# Minibinder variants against isoprenylcysteine carboxyl methyltransferase

Target, an isoprenylcysteine carboxyl methyltransferase sequence from Acidobacteriota: MDSSSPREWNNALWVLFGLYWLVSALNRKKTKRRETWGQRFIYTLPLVAAAELLVRPEARYGWLGARFVPADPTVEWAGVLLTAAGVAVAFWARWHLGANWSGVVTLKEGHELIRTGPYRNIRHPIYTGILLALLGTVLATGEVRGLLAVAVAWLSFYWKARREESFLSQEFGEKFAAHAKQTGMFLPKFANG

Starting 63-residue binder: SAEELRAEIVHILFRRYFALMFYAPIKYSHHPHDDDDEEELEEELDHISSILQQLLIVVAALQ

Folding the sequences together gives this model.
């Protein structure tokens, strides 16, 4: 691959992520419980706002188009590596979650409380992986608007995670509560006790 | 430009996701007598919504 620019590698990582998710979506359980469409709106709007910050040329006006890191290949490749790490975490988590996964907040029939792999330390490692991949992408582009987009995406995933944990808490009760004490929502918790 | 194309694709994905938010309630109001078809429709809408959300993230992240 003679054209090994950071941008091309970063795009390839996102394409790989998208393809894996599309193929994995075929293996899903029947839904037991759904959020309302209004509740989907709550986390979808910030996500769209984050996407608009990343894609619209108008999002570059003023200080939003300013850079927060040097336009330097070393920084750009550091961003690509961070994106790769995020995609890897997301793949690892998706593989352990299996048929319980849903892109919208649902509770599937026969849903198991997954505590293996990355779920031993993180309750929502897929969101961690996506956020890390987005942060890597933003580091590679270097514009302030990207940082805002990551913050807004984090807000979207936070609300989505809160709804998912509500479903899990209602389904698994004390089992989920005990798991939550030993894990972080998006960052790993390494308890020595 | 490629930048304008990405923005256009993001808008299309949002518009389609937005349309799904209204499709299920309208369908239920017109077909009240078939619970199994309503369940299948809801599962298909969840699946499509999930795919559109993931595509939105991917396309927005492409450079």
């Amino acid at each position: 691959m003679d054209s090994s620019s950071p941008r091309e590698w970063n795009n390839a990582l996102w394409v790989l992520f998208g393809l894996y998710w599309l193929v994995s979506a075929l293996n899903r359980k029947k839904t037991k419980r759904r959020e309302t469409w209004g509740q989907r709106f709550i986390y979808t709007l910030p996500l769209v706002a984050a996407a608009e910050l990343l894609v619209r040329p108008e999002a570059r006006y003023g200080w939003l188009g300013a850079r927060f890191v040097p336009a330097d290949p070393t920084v750009e490749w550091a961003g690509v590596l961070l994106t790769a790490a995020g995609v890897a975490v997301a793949f690892w988590a998706r593989w352990h979650l299996g048929a319980n996964w849903s892109g919208v907040v649902t509770l599937k029939e026969g849903h198991e409380l997954i505590r293996t792999g990355p779920y031993r330390n993180i309750r929502h490692p897929i969101y961690t992986g996506i956020l890390l991949a987005l942060l890597g992408t933003v580091l590679a582009t270097g514009e302030v608007r990207g940082l805002l987009a990551v913050a807004v995406a984090w807000l979207s995933f936070y609300w989505k995670a809160r709804r998912e944990e509500s479903f899990l808490s209602q389904e698994f009760g004390e089992k989920f509560a005990a798991h939550a004490k030993q894990t972080g929502m998006f960052l790993p918790k390494f308890a020595n006790g | 430009s490629a930048e304008e194309l990405r923005a256009e694709i993001v808008h299309i994905l949002f518009r389609r996701y937005f349309a799904l938010m209204f499709y299920a309630p309208i369908k239920y109001s017109h077909h009240p007598h078939d619970d199994d078809d309503e369940e299948e429709l809801e599962e298909e809408l969840d699946h499509i919504s999930s795919i559109l959300q993931q595509l939105l993230i991917v396309v927005a992240a492409l450079q």

The site was mostly helical. The binder's first helix lay along target Trp37, Phe41, Thr44, Val48 and Val55. Its second ran from a basic patch (target Arg28, Arg34 and Arg40) to a hydrophobic surface around target Trp14, Phe17 and Leu47. All structures and binding outcomes here were predicted, not measured.

## 1. Tyr17 to Leu and Phe18 to Leu

With Tyr17 and Phe18 both changed to Leu, the binder's hold was predicted to loosen greatly. In the starting design's first helix, Tyr17 hydrogen-bonded to target Thr44 and Phe18 rested against target Phe41. The variant could not be placed reliably. Leucine may have been too short to replace these rings, but neither mutation could be blamed separately. The starting design stayed.

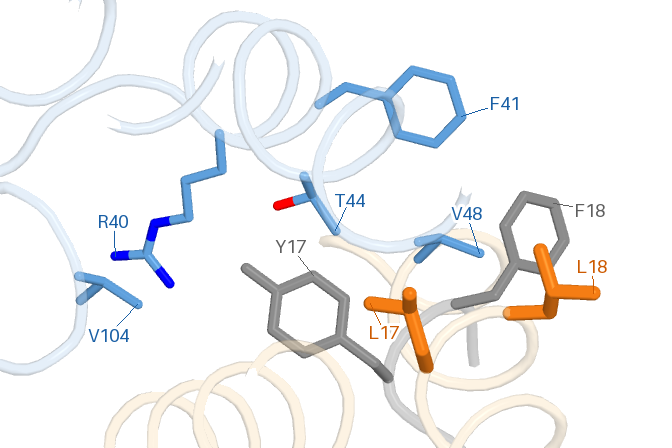
Tyr17 to Leu and Phe18 to Leu overlaid on the earlier pose, with old side chains gray, new ones orange, and target Arg40, Phe41, Thr44, Val48 and Val104 blue. Dashes in these pictures mark polar contacts in a single prediction; the text follows the consensus of the predictions, so the two can differ.

## 2. Ser29 to Asp

In the modelled complex, the Ser29 to Asp variant bound less favorably than the starting design and was dropped. This loop serine had no consistent target contact, and the variant's pose was uncertain, so the contacts did not explain the loss.

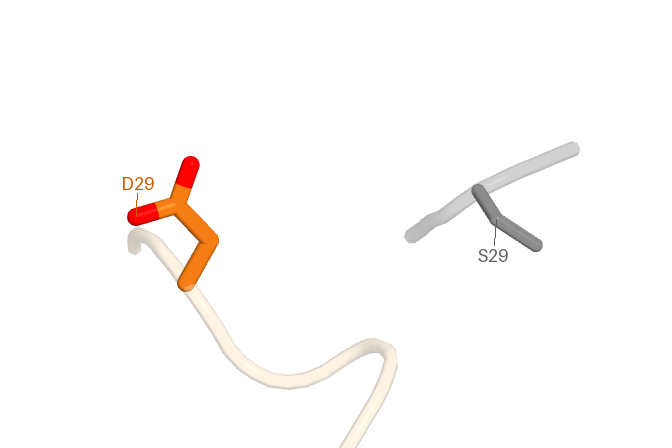
Ser29 to Asp overlaid on the earlier pose, with no target residue near enough to draw.

## 3. Met21 to Asp and His47 to Phe

For Met21 to Asp with His47 to Phe, the predicted binding outlook was negative. Met21, in the first helix, had lain against target Trp37 and Phe41, and His47, in the second, against target Ala25 and Arg28. No dependable pose emerged. Burying a carboxylate among aromatic rings could have been costly, as could losing histidine's polarity beside an arginine. Neither mutation was kept.

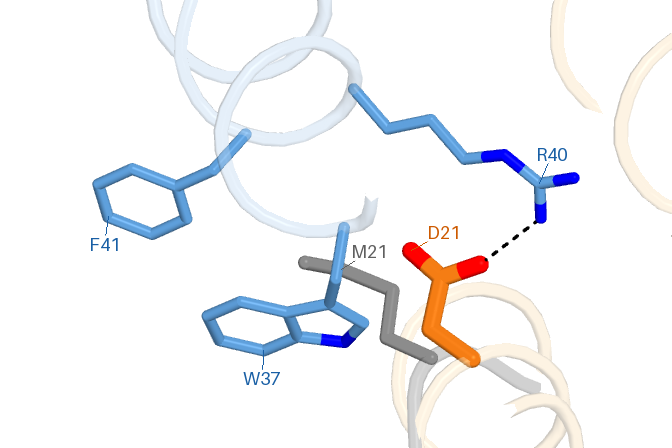
Met21 to Asp beside target Trp37, Arg40 and Phe41.

## 4. Phe14 to Ile

Judged against the starting design, Phe14 to Ile improved predicted binding. Isoleucine kept this first-helix position's contact with target Val48 and added Glu52. Binder His11 gained packing against target Arg56, and binder Phe18 against target Thr44 and Leu45, while binder Glu3 and Leu56 left target Pro57 and Val48, respectively. The smaller side chain may have let the helix settle closer. This became the best design so far.

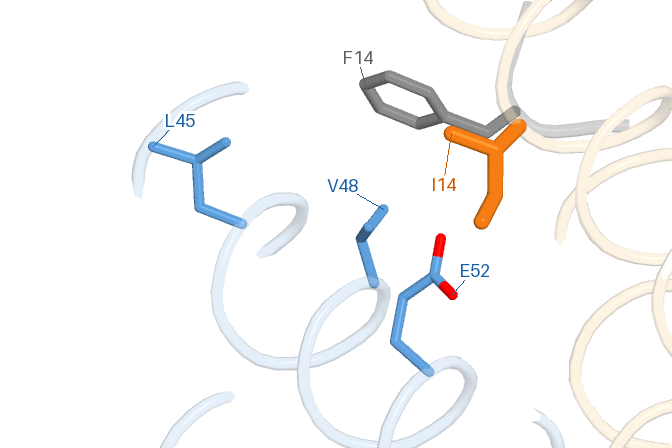
Phe14 to Ile beside target Leu45, Val48 and Glu52.

## 5. Glu43 to Asp

Introducing Glu43 to Asp left computed affinity about unchanged. From the second helix, Glu43 had hydrogen-bonded to target Thr31 and formed salt bridges with target Arg34 and Lys108. The shorter aspartate only grazed target Lys30 and Thr31, suggesting that those polar links added little net benefit. Glu43 was retained.

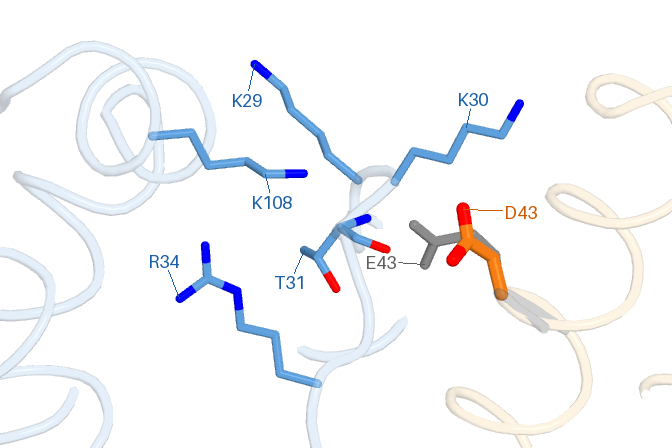
Glu43 to Asp near target Lys30, Thr31, Arg34 and Lys108.

## 6. Pro25 to Ala

The Pro25 to Ala variant gave a predicted affinity gain. Proline had made no lasting contact, and alanine only brushed target Trp37. However, binder Tyr28 and Glu42 now engaged that tryptophan, although binder Phe18 and Ser50 lost some contacts. Proline lacks the backbone hydrogen that helices use for bonding, so replacing it plausibly steadied the first helix. The mutation was carried forward.

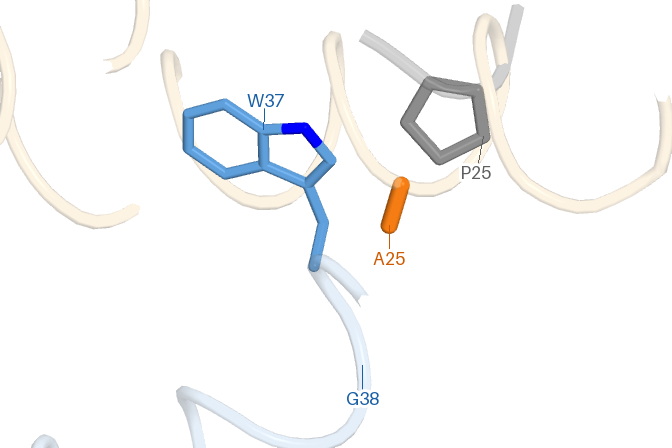
Pro25 to Ala beside target Trp37 and Gly38.

## 7. Ala24 to Ile

With Ala24 changed to Ile, the binder's hold was expected to weaken sharply. This first-helix alanine had sat against target Trp37, and the variant had no reliable placement. A bulky, branched side chain probably did not fit where a methyl group had. Ala24 stayed.

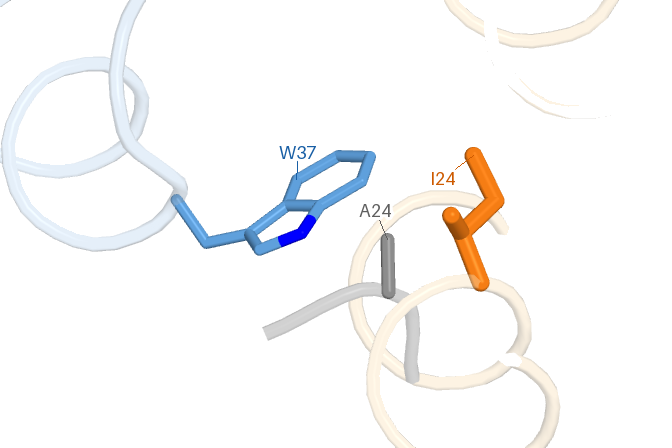
Ala24 to Ile beside target Trp37.

## 8. Glu39 to Asp

In the modelled complex, the Glu39 to Asp variant bound about as favorably as the best design so far. Shortening this second-helix side chain removed its salt bridge to target Arg34, while binder Phe18 and Asp46 gained packing on target Thr44 and Trp37, respectively. Other binder acids around that arginine may have made the bridge dispensable. The mutation was not adopted.

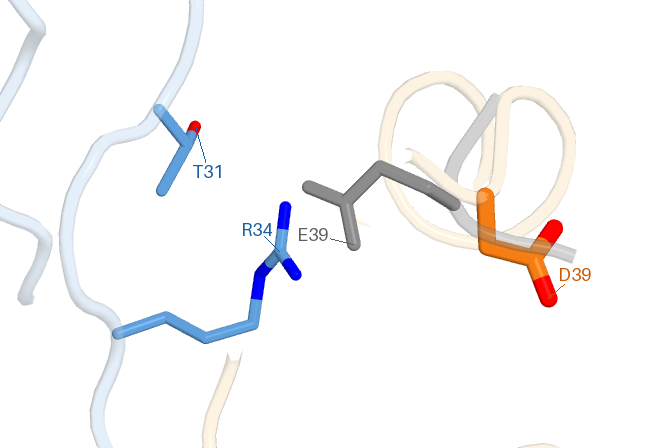
Glu39 to Asp near target Thr31 and Arg34.

## 9. Ser50 to Asp

For Ser50 to Asp, the computed binding outlook was neutral. This second-helix position traded packing against target Gly103 for a salt bridge with target Arg28. Binder Glu44 lost its own bridge to that arginine, so the new charge may simply have replaced an existing partner. Ser50 was kept.

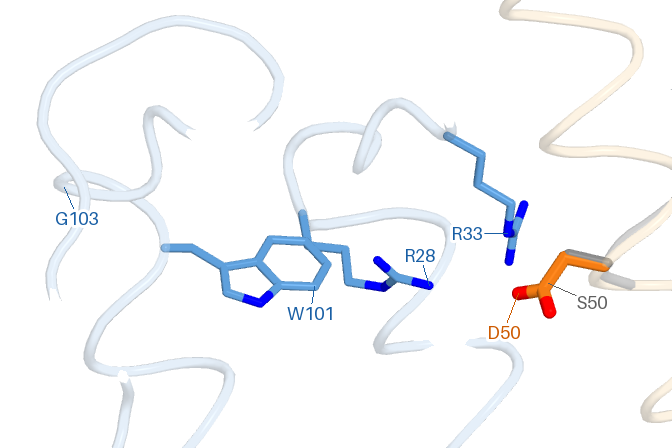
Ser50 to Asp near target Arg28, Arg33, Trp101 and Gly103.

## 10. Tyr28 to Met

Compared with the best design so far, Tyr28 to Met diminished predicted binding. Both side chains reached target Trp37 from the end of the first helix, but binder Leu20 lost its contact with that ring. Flexible methionine may have supported the local packing less well. The variant was set aside.

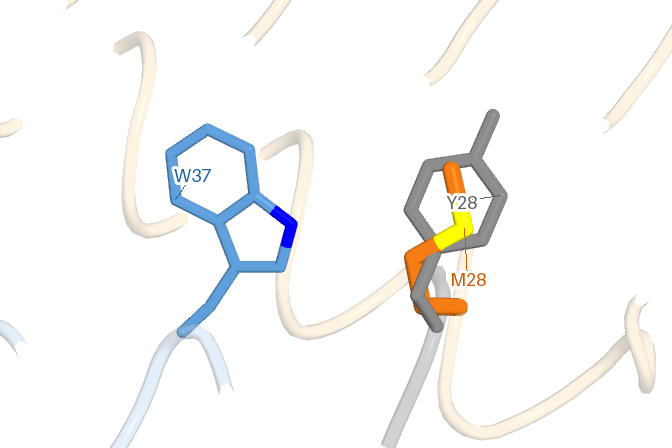
Tyr28 to Met beside target Trp37.

## 11. Glu42 to Ala

Introducing Glu42 to Ala decreased computed affinity. Glu42, in the second helix, had packed against target Arg34 and Trp37, forming a salt bridge with the former and a hydrogen bond with the latter. Alanine scarcely reached the arginine, and binder Leu20 and Tyr28 also left the tryptophan. Glutamate's length and charge apparently helped organize this corner, and it was retained.

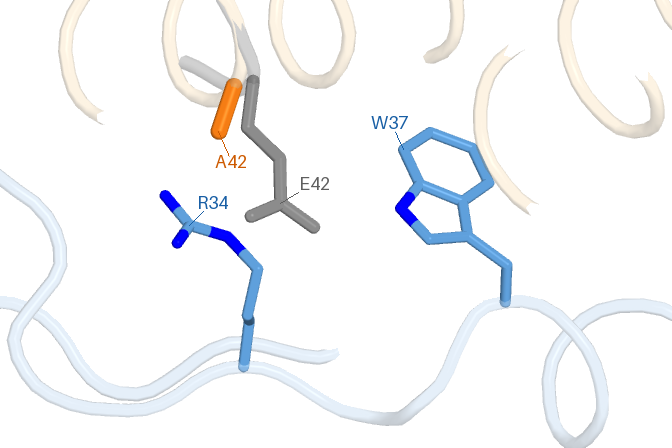
Glu42 to Ala beside target Arg34 and Trp37.

## 12. Tyr17 to Gln and Ser29 to Asp

Combining Tyr17 to Gln with Ser29 to Asp gave a predicted affinity gain. Gln17 only skimmed target Thr44, where tyrosine had packed. Unlike the unengaged serine, Asp29 lay against target Thr36 and Trp37 and hydrogen-bonded to the backbone of target Trp37 and Gly38. Aspartate suits the exposed backbone amides at the start of a helix.

Ser29 to Asp alone had fared worse in variant 2, so its effect may have depended on Gln17 or on the intervening Ile14 and Ala25. Neither new mutation could be credited alone, and both were carried forward.

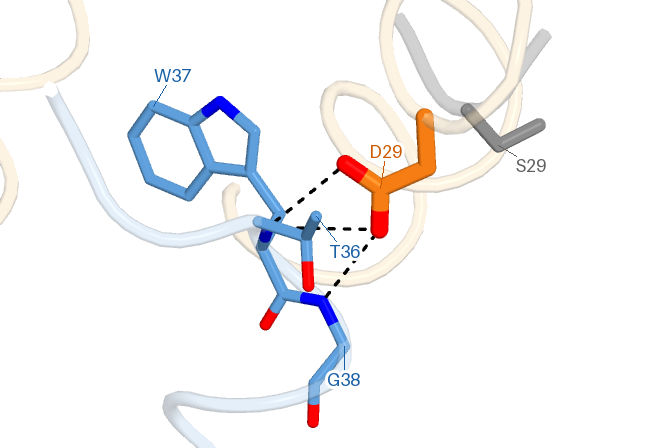
Ser29 to Asp beside target Thr36, Trp37 and Gly38.

## 13. Gln53 to Ser and Gln54 to Tyr

With Gln53 changed to Ser and Gln54 to Tyr, the predicted hold loosened greatly. In the second helix, Gln53 had touched target Leu47 and hydrogen-bonded to target Lys160, while Gln54 lay against target Trp21 and Trp101. The variant yielded no trustworthy pose. Serine may have been too short, tyrosine too bulky, or both. The pair was discarded.

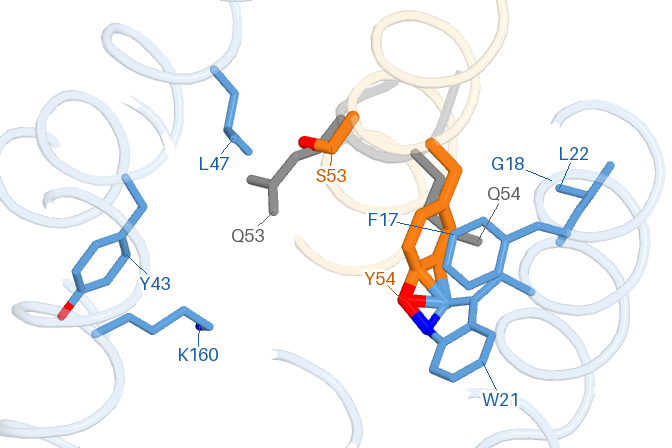
Gln53 to Ser and Gln54 to Tyr among target residues including Phe17, Trp21, Leu47 and Lys160.

## 14. Gln54 to Pro

In the modelled complex, the Gln54 to Pro variant bound far less favorably than the best design so far. Glutamine had packed against target Trp21 and Trp101, whereas the variant could not be positioned with confidence. Proline probably both sacrificed that packing and distorted the second helix. Gln54 stayed.

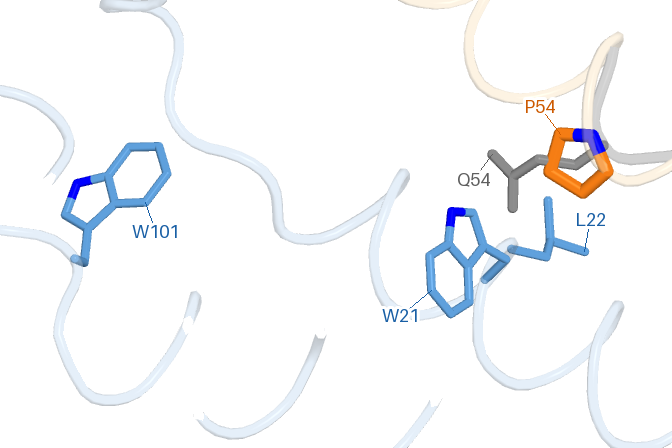
Gln54 to Pro beside target Trp21, Leu22 and Trp101.

## 15. Glu42 to Pro and Val58 to Arg

For Glu42 to Pro with Val58 to Arg, the predicted binding outlook was strongly negative. Glu42 had linked target Arg34 and Trp37, and Val58 had nestled against target Trp14 and Phe17. No convincing pose remained. A proline within the second helix or a large charged group on a hydrophobic surface could each have contributed. Neither was kept.

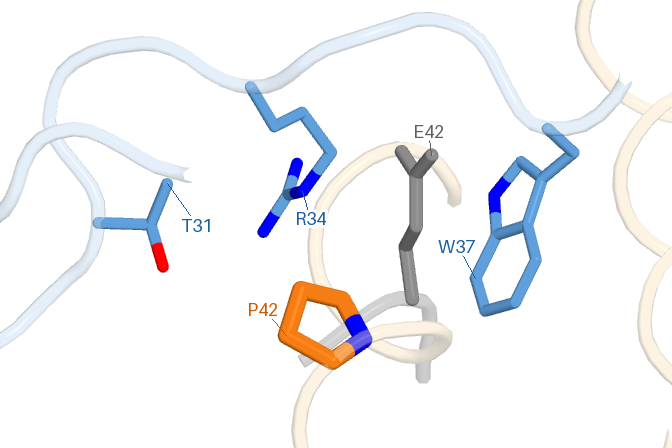
Glu42 to Pro overlaid on the earlier pose, near target Thr31, Arg34 and Trp37.

## The best design and what the predictions favored

Variant 12 was best overall, with far better predicted binding than the start. It carried Phe14 to Ile, Tyr17 to Gln, Pro25 to Ala and Ser29 to Asp.

Final sequence: SAEELRAEIVHILIRRQFALMFYAAIKYDHHPHDDDDEEELEEELDHISSILQQLLIVVAALQ

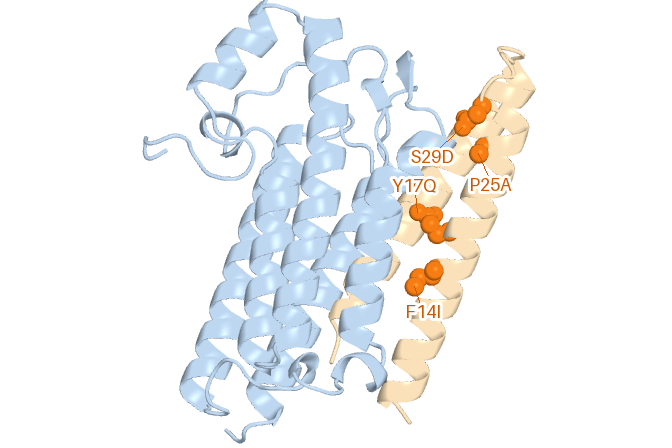
The final complex, with the target pale blue, the binder pale orange and side chains that differ from the start as orange spheres.

The predictions favored a nonpolar first-helix face, with Ile rather than Phe at 14 against target Val48, and Phe18 and Met21 against target Phe41. Around target Trp37, they favored alanines at binder positions 24 and 25, Tyr over Met at 28, and Glu42 reaching across to target Arg34. Asp29 was favored only in combination with Gln17, Ile14 and Ala25.

Further along the second helix, the best model retained polar Gln53 by target Lys160, Gln54 against target Trp21 and Trp101, and nonpolar Val58 against target Trp14, though positions 53 and 58 were never changed alone. Rearranging salt bridges with Asp at 39, 43 or 50 made little difference. The predictions argued against bulk at 24, truncation at 42 and proline within the helices, and, less certainly, against charge at 21 or 58.